Designing a minibinder against an HPr domain-containing protein

The target is an HPr domain-containing protein from Eubacteriales, possibly a single domain of it, with this sequence: MKKTMNIRFESVDMVEKFSREIADFKGEFDLISGRKTIDARSFLGIFSLDLSRPLVLNAVTDDARAFDVFSYYQV

The starting binder has 87 residues: SSNVSVQVFINGELVVVDELPDVDVELEDGIVTITLNGKEFTEEYEDGVDLEFEIEVEGKTVTVMFNPEDRVALYKVGKNYLQVVIN

The predicted pose of the binder on its target:
């Protein structure tokens, strides 16, 4: 299952929570800002992006619970 | 010469500031050199291995988290963070 969505992190606490929730899901999860793409599972990697703007999440996974988690961050 | 981008988080939230702290992160020969408010600290690093260490600056303990692969450092004091990206 493949989905693309816009998400936003408004605080460090949101990034920490996202990182904990995504850690055990199987699949490929990328965050994109402009031309920069990072592994969405990398807590510090997320901070290499410009968090003042919405990010694009590309998610490839068979675990439907992952998309329920992502919806909390969707903008 | 410093080529970094800096963002500030106060109480965990991204804020816009008029003046940035004196901060730099430089990488050379497996050594990361961190400058914060006129103080320098060095650590050895390996590609693909994140670091976390504490430094003392102006009587405060600062937690530094460094990712050499994505070239980013996060400095934490309480709920305040300084995000430093090496361009």
């Amino acid at each position: 299952m493949k989905k693309t969505m816009n998400i936003r992190f408004e605080s460090v606490d949101m990034v920490e929570k996202f990182s904990r929730e995504i850690a055990d899901f199987k699949g490929e999860f990328d965050l994109i800002s402009g031309r920069k793409t990072i592994d969405a599972r990398s807590f510090l990697g997320i901070f290499s992006l410009d968090l003042s703007r919405p990010l694009v999440l590309n998610a490839v996974t068979d675990d439907a619970r992952a998309f329920d988690v992502f919806s909390y961050y969707q903008v | 010469s410093s080529n970094v981008s800096v963002q500030v988080f106060i109480n965990g939230e991204l804020v816009v500031v008029d003046e940035l702290p004196d901060v730099d992160v430089e990488l050379e020969d497996g050594i990361v050199t961190i400058t914060l408010n006129g103080k320098e600290f060095t650590e050895e690093y390996e590609d693909g291995v994140d670091l976390e260490f504490e430094i003392e600056v102006e009587g405060k303990t600062v937690t530094v988290m460094f990712n050499p692969e994505d070239r980013v450092a996060l400095y934490k004091v309480g709920k305040n963070y300084l995000q430093v990206v090496i361009n």

The target site includes the helical residues V12, F43, L44, G45, F47 and S48, and a loop from L49 to S52. Every structure here is a computer model, and every outcome is predicted from such models rather than measured. Each candidate is made from, and compared with, the best design so far, called the baseline.

1. Q: Binder D70, in a loop, rests against target G45. What does D70H do?
A: Predicted affinity increases, and H70 joins the baseline. The histidine touches target I38, G45 and S48 and makes a backbone hydrogen bond with K36. Its ring probably covers this surface better than a small carboxylate does.

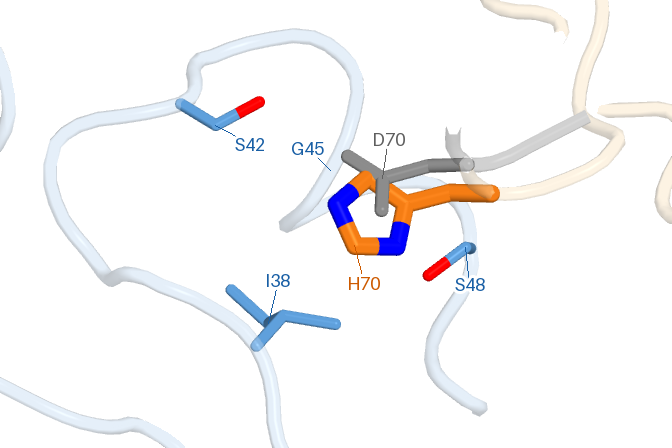
D70H, with the old side chain gray, the new one orange, and target I38, S42, G45 and S48 blue. In every panel, a dashed line is a polar contact in that particular model; a bond that most other predictions lack is treated as absent in the text.

2. Q: Binder L74, on strand 7, lies against the target helix at L44 and F47. What follows from L74G?
A: This candidate is far less likely to bind, by the model, which cannot place it reliably. Removing the side chain probably leaves a hydrophobic gap, and glycine may also loosen the strand.

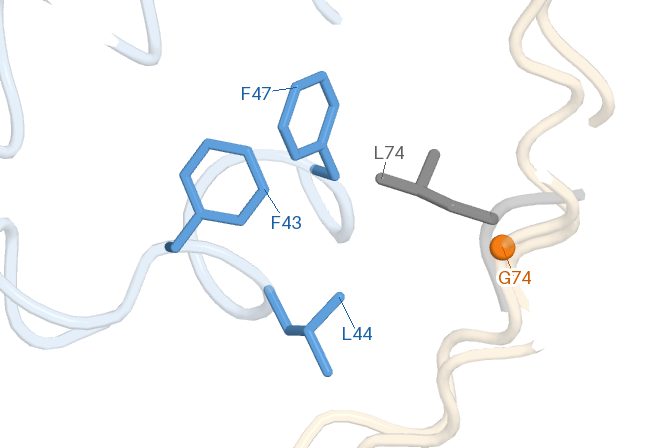
L74G beside target F43, L44 and F47.

3. Q: Binder Y75, also on strand 7, has no consistent contact with the target. How does Y75M fare?
A: It is superior by the score and is carried forward. M75 makes no lasting contact either, though binder L14 now reaches target L51. The effect may be indirect, as the contacts at position 75 do not explain it.

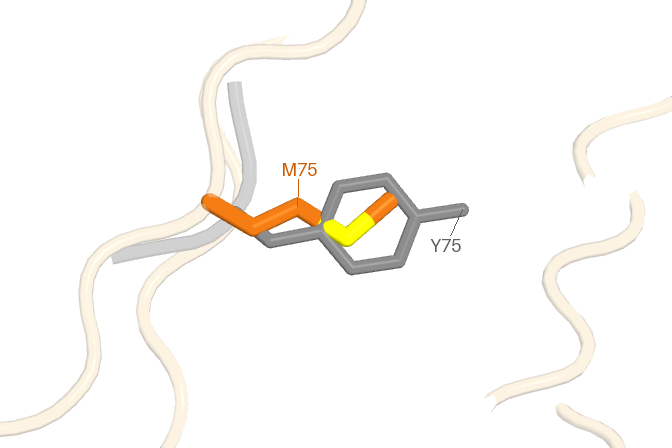
Y75M, with no target residue near enough to draw.

4. Q: On binder strand 8, Y81 touches target V12, while Q83 lies against target F47 and hydrogen-bonds to the backbone of F47 and L49. What happens with Y81F and Q83F together?
A: Predicted affinity is lower, so neither is kept. Both phenylalanines touch target V12, and F83 also meets target F47, but its side chain cannot hydrogen-bond. Binder Q7 takes over those backbone sites and releases target D50, while binder H70 and L74 lose target S48 and F43, respectively. Losing the amide at 83 is a plausible cause, but the two changes are not separated.

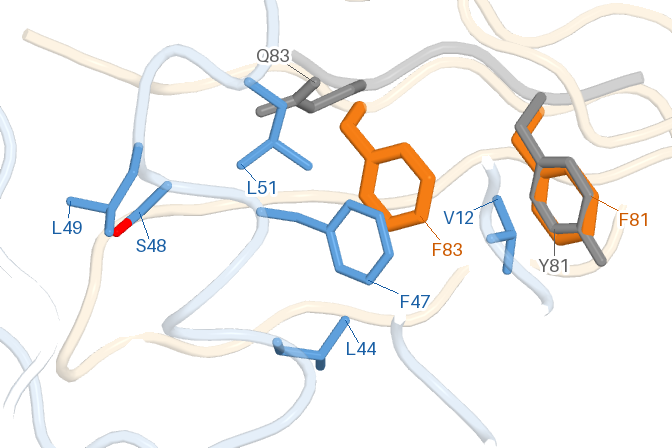
Y81F and Q83F with target V12, L44, F47, S48, L49 and L51.

5. Q: Binder Q83 bonds to the target backbone at F47 and L49. What about Q83W alone?
A: The candidate is far inferior by the score, and no dependable bound arrangement emerges. The bulky indole probably fits poorly where an amide approaches the target's main chain.

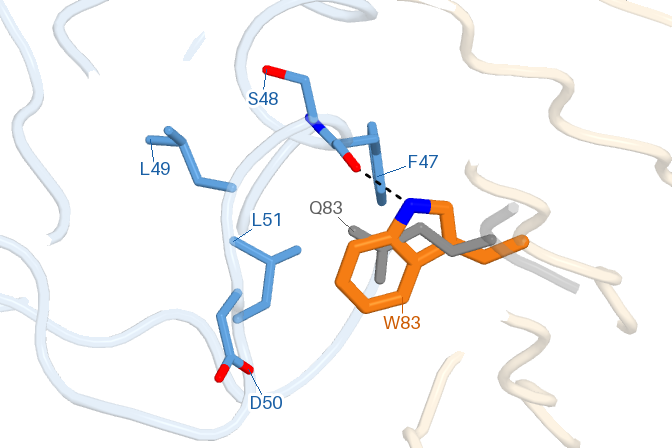
Q83W near target F47, S48, L49, D50 and L51.

6. Q: Binder Q7, on strand 1, hydrogen-bonds to target D50 and the backbone of L51. What does Q7R bring?
A: Predicted affinity decreases, and Q7 stays. Arginine forms a salt bridge with target D50 in place of those bonds. The charge pair may not repay the cost of fitting a long, charged side chain against this loop.

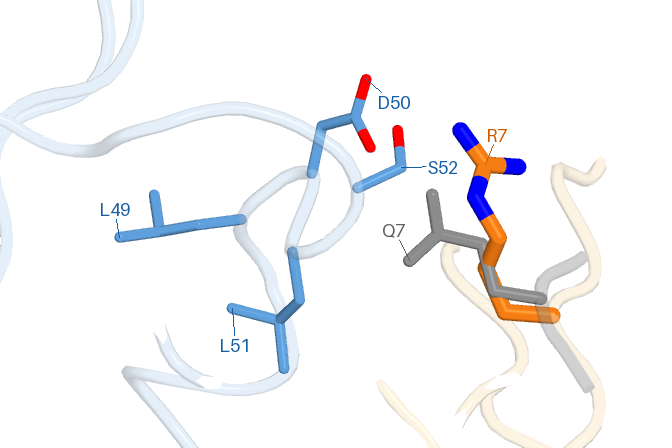
Q7R alongside target L49, D50, L51 and S52.

7. Q: Binder M65, on strand 6, leans on target L44. How does M65V compare?
A: Predicted affinity is far lower, and the binder's placement becomes uncertain. Valine is also hydrophobic, but it is short and branched, and probably lacks methionine's reach toward target L44.

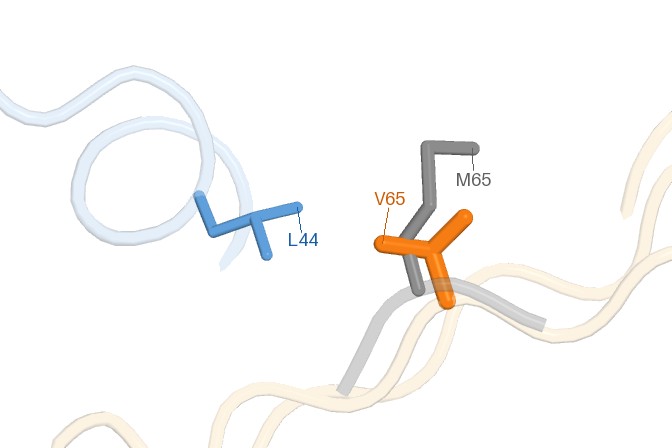
M65V next to target L44.

8. Q: Return to binder Q7 and its bonds to target D50 and L51. What is the effect of Q7Y?
A: Predicted affinity is essentially unchanged, and the baseline stands. Tyrosine rests against target D50 without the hydrogen bonds, and binder F9 loses touch with target F47. Ring packing may compensate, which suggests that these bonds are replaceable.

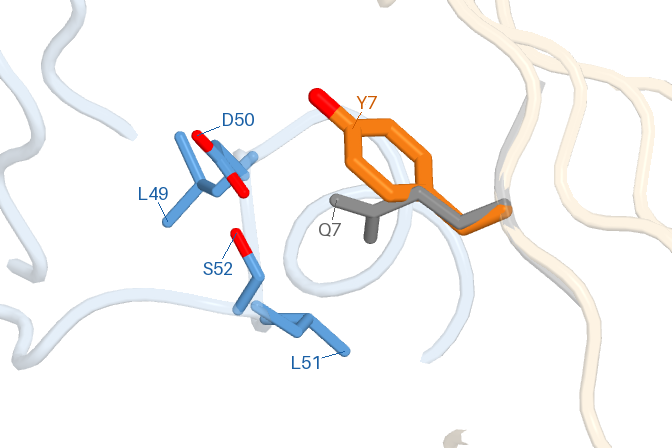
Q7Y with target L49, D50, L51 and S52.

9. Q: Binder L74 nestles among target F43, L44 and F47. Where does L74F lead?
A: By the model, the candidate is much less likely to bind. Yet phenylalanine keeps those partners and adds target V12, so lost contacts are not the explanation. The larger ring may strain a space that suits leucine.

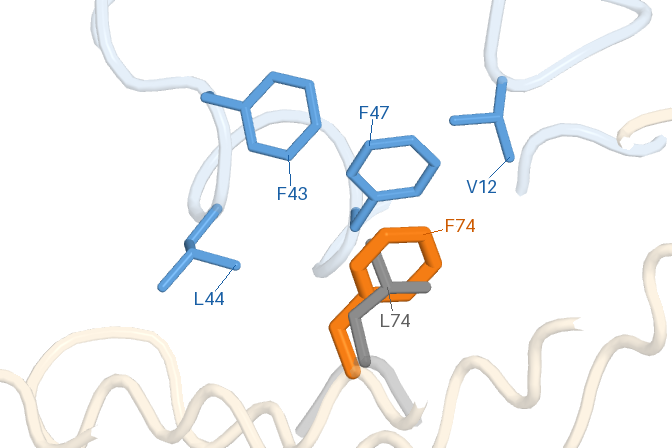
L74F among target V12, F43, L44 and F47.

10. Q: Binder N67, on strand 6, touches target L44. What comes of N67S?
A: Predicted affinity is higher, and S67 enters the baseline. Serine still touches target L44, and the binder's own D50 now does too, while binder H70 loses target S48 and binder L74 loses target L44. A smaller side chain may let the surfaces settle together, though these mixed shifts give no clear explanation.

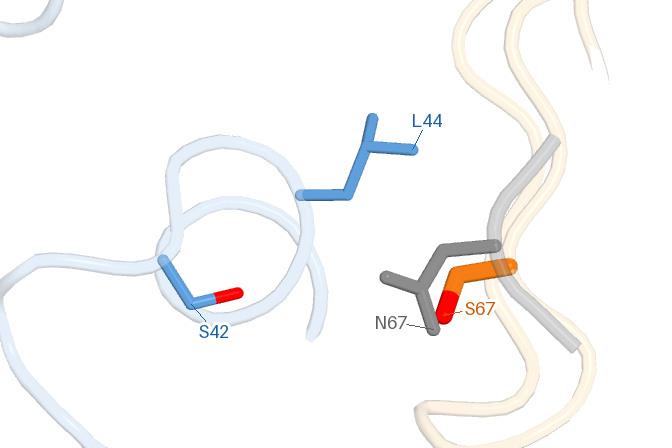
N67S beside target S42 and L44.

11. Q: Binder G12, in a loop, shares a backbone hydrogen bond with target V12, and binder L74 now contacts target F43 and F47. What do G12K and L74I do together?
A: Predicted affinity decreases sharply, and both are dropped. K12 keeps the backbone bond, presses on target V12 and forms a salt bridge with target D13. I74 touches only target F47, while binder M65 loses target L44 and binder V72 loses target F47. Earlier results at 74 cast suspicion on isoleucine's shape, but neither change is tested alone.

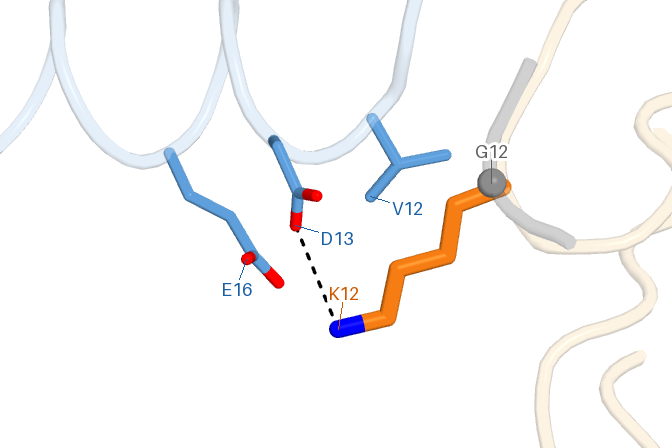
G12K with target V12, D13 and E16.

12. Q: With binder L74 against target F43 and F47, how does L74R turn out?
A: It is greatly inferior by the score, with no trustworthy model of the complex. Burying a charge in this hydrophobic patch is probably too costly.

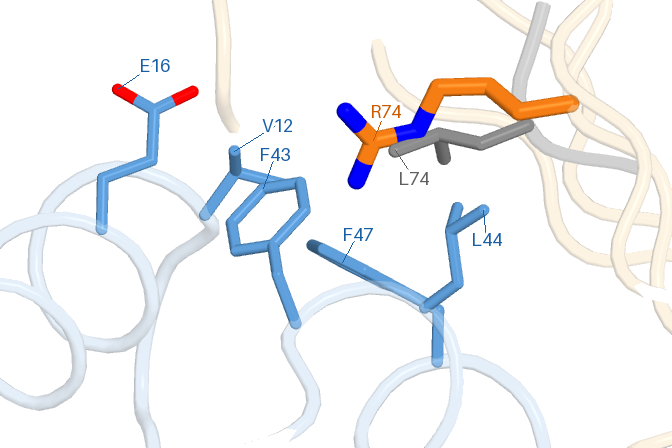
L74R near target V12, E16, F43, L44 and F47.

13. Q: Binder N3, in a loop, has no regular partner on the target. What does N3D do?
A: The candidate is about as likely to bind as the baseline, by the model, and is not adopted. Aspartate finds no partner either, so its charge is presumably too remote to matter.

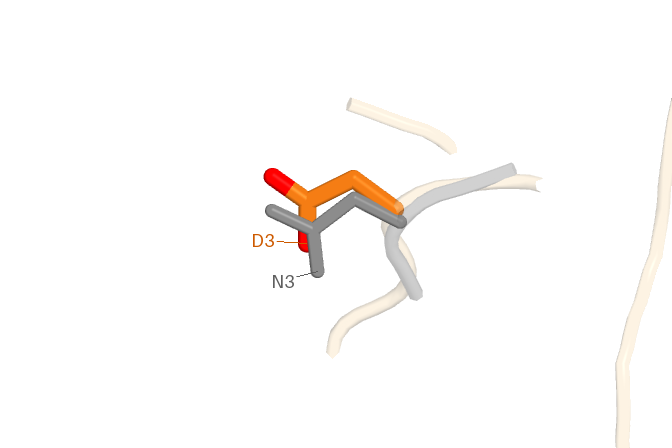
N3D, with no target residue within drawing distance.

14. Q: Binder I55, on strand 5, makes no sustained target contact, while binder Q83 touches target F47 and bonds to the backbone of F47 and L49. What results from I55F with Q83N?
A: Predicted affinity increases, and both changes pass into the baseline. F55 also lacks a consistent contact. N83 keeps the packing and hydrogen bond at target F47, while binder Q7 trades target D50 for the backbone of L49. The shorter amide may share this backbone better with Q7, or F55 may steady the fold; the credit cannot be assigned.

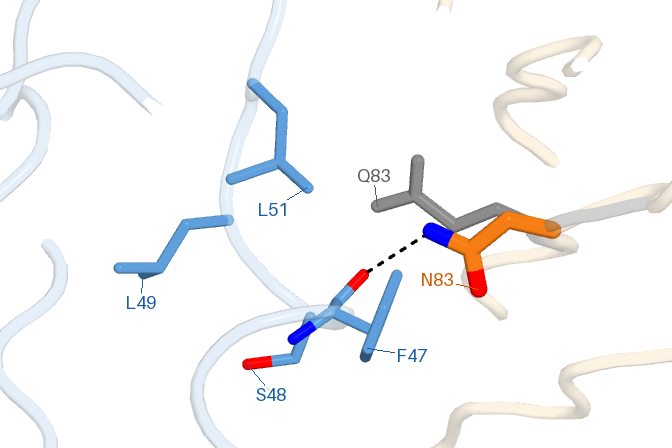
Q83N alongside target F47, S48, L49 and L51.

15. Q: Binder Q7 now bonds to the target backbone at L49 and L51, and binder I10, in a loop, has no persistent contact. How do Q7R and I10L fare together?
A: Predicted affinity is much lower, and the model settles on no reliable complex. Arginine probably suits this target loop poorly, as in candidate 6, though I10L may contribute.

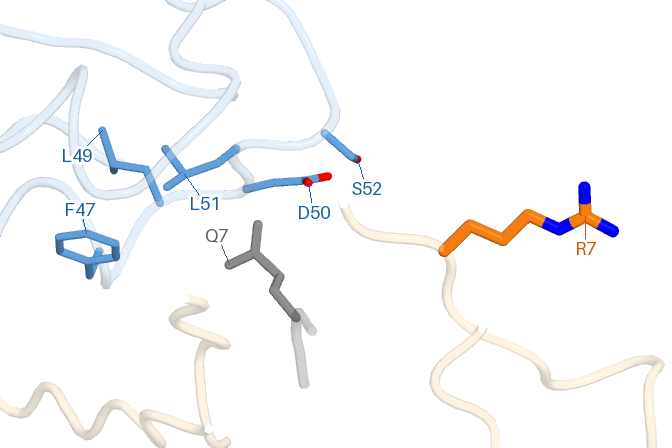
Q7R, with the variant laid onto the earlier design's pose, near target F47, L49, D50, L51 and S52.

16. Q: Binder E13, in a loop, only grazes target E10 and S11. What happens when E13K reverses its charge?
A: The candidate is about level by the score, so E13 remains. Lysine brushes the same residues, and probably stays too exposed to solvent for its charge to count.

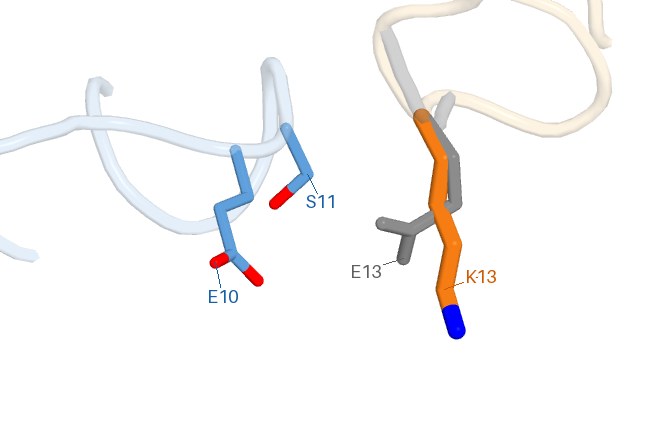
E13K beside target E10 and S11.

The best design overall is candidate 14, which carries I55F, N67S, D70H, Y75M and Q83N. Its predicted affinity is far higher than the starting binder's, and its interface is modelled with confidence. Its sequence is: SSNVSVQVFINGELVVVDELPDVDVELEDGIVTITLNGKEFTEEYEDGVDLEFEFEVEGKTVTVMFSPEHRVALMKVGKNYLNVVIN

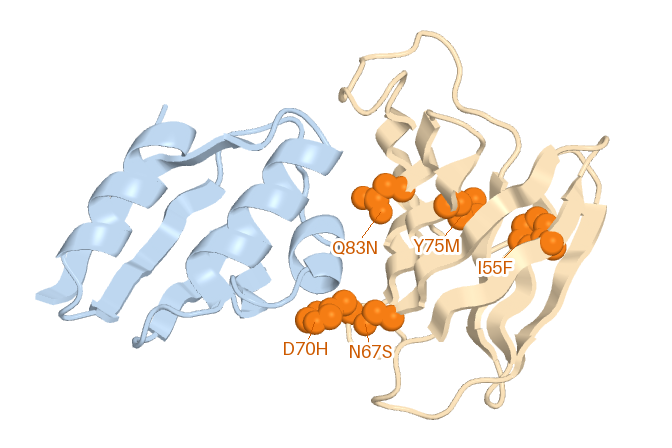
The whole final complex, with the target pale blue, the binder pale orange, and side chains that differ from the start as orange spheres.

What does this target want from a binder? The predictions favor a closely fitted hydrophobic face, with binder F9, M65, V72, L74, Y81 and V85 covering target V12, F43, L44, F47 and S48. Within the binder, they prefer leucine at 74 and methionine at 65, bordered by a small serine at 67 and a histidine at 70. They also favor methionine at 75, which has no consistent target contact.

Around that face, the favored design hydrogen-bonds to the target's backbone. Binder G12 and L14 use their main chain to pair with target V12 and E10, while the amides of binder Q7 and N83 engage target F47, L49 and L51. Tyrosine is tolerated at binder position 7, and N83 is supported only together with F55.

The predictions argue against glycine, phenylalanine or arginine at binder position 74, valine at 65, tryptophan at 83 and arginine at 7. Isoleucine at 74 and phenylalanine at 83 are suspect, though each appears only in a paired change. On this surface, the models seem to reward side-chain fit more than an added contact or salt bridge.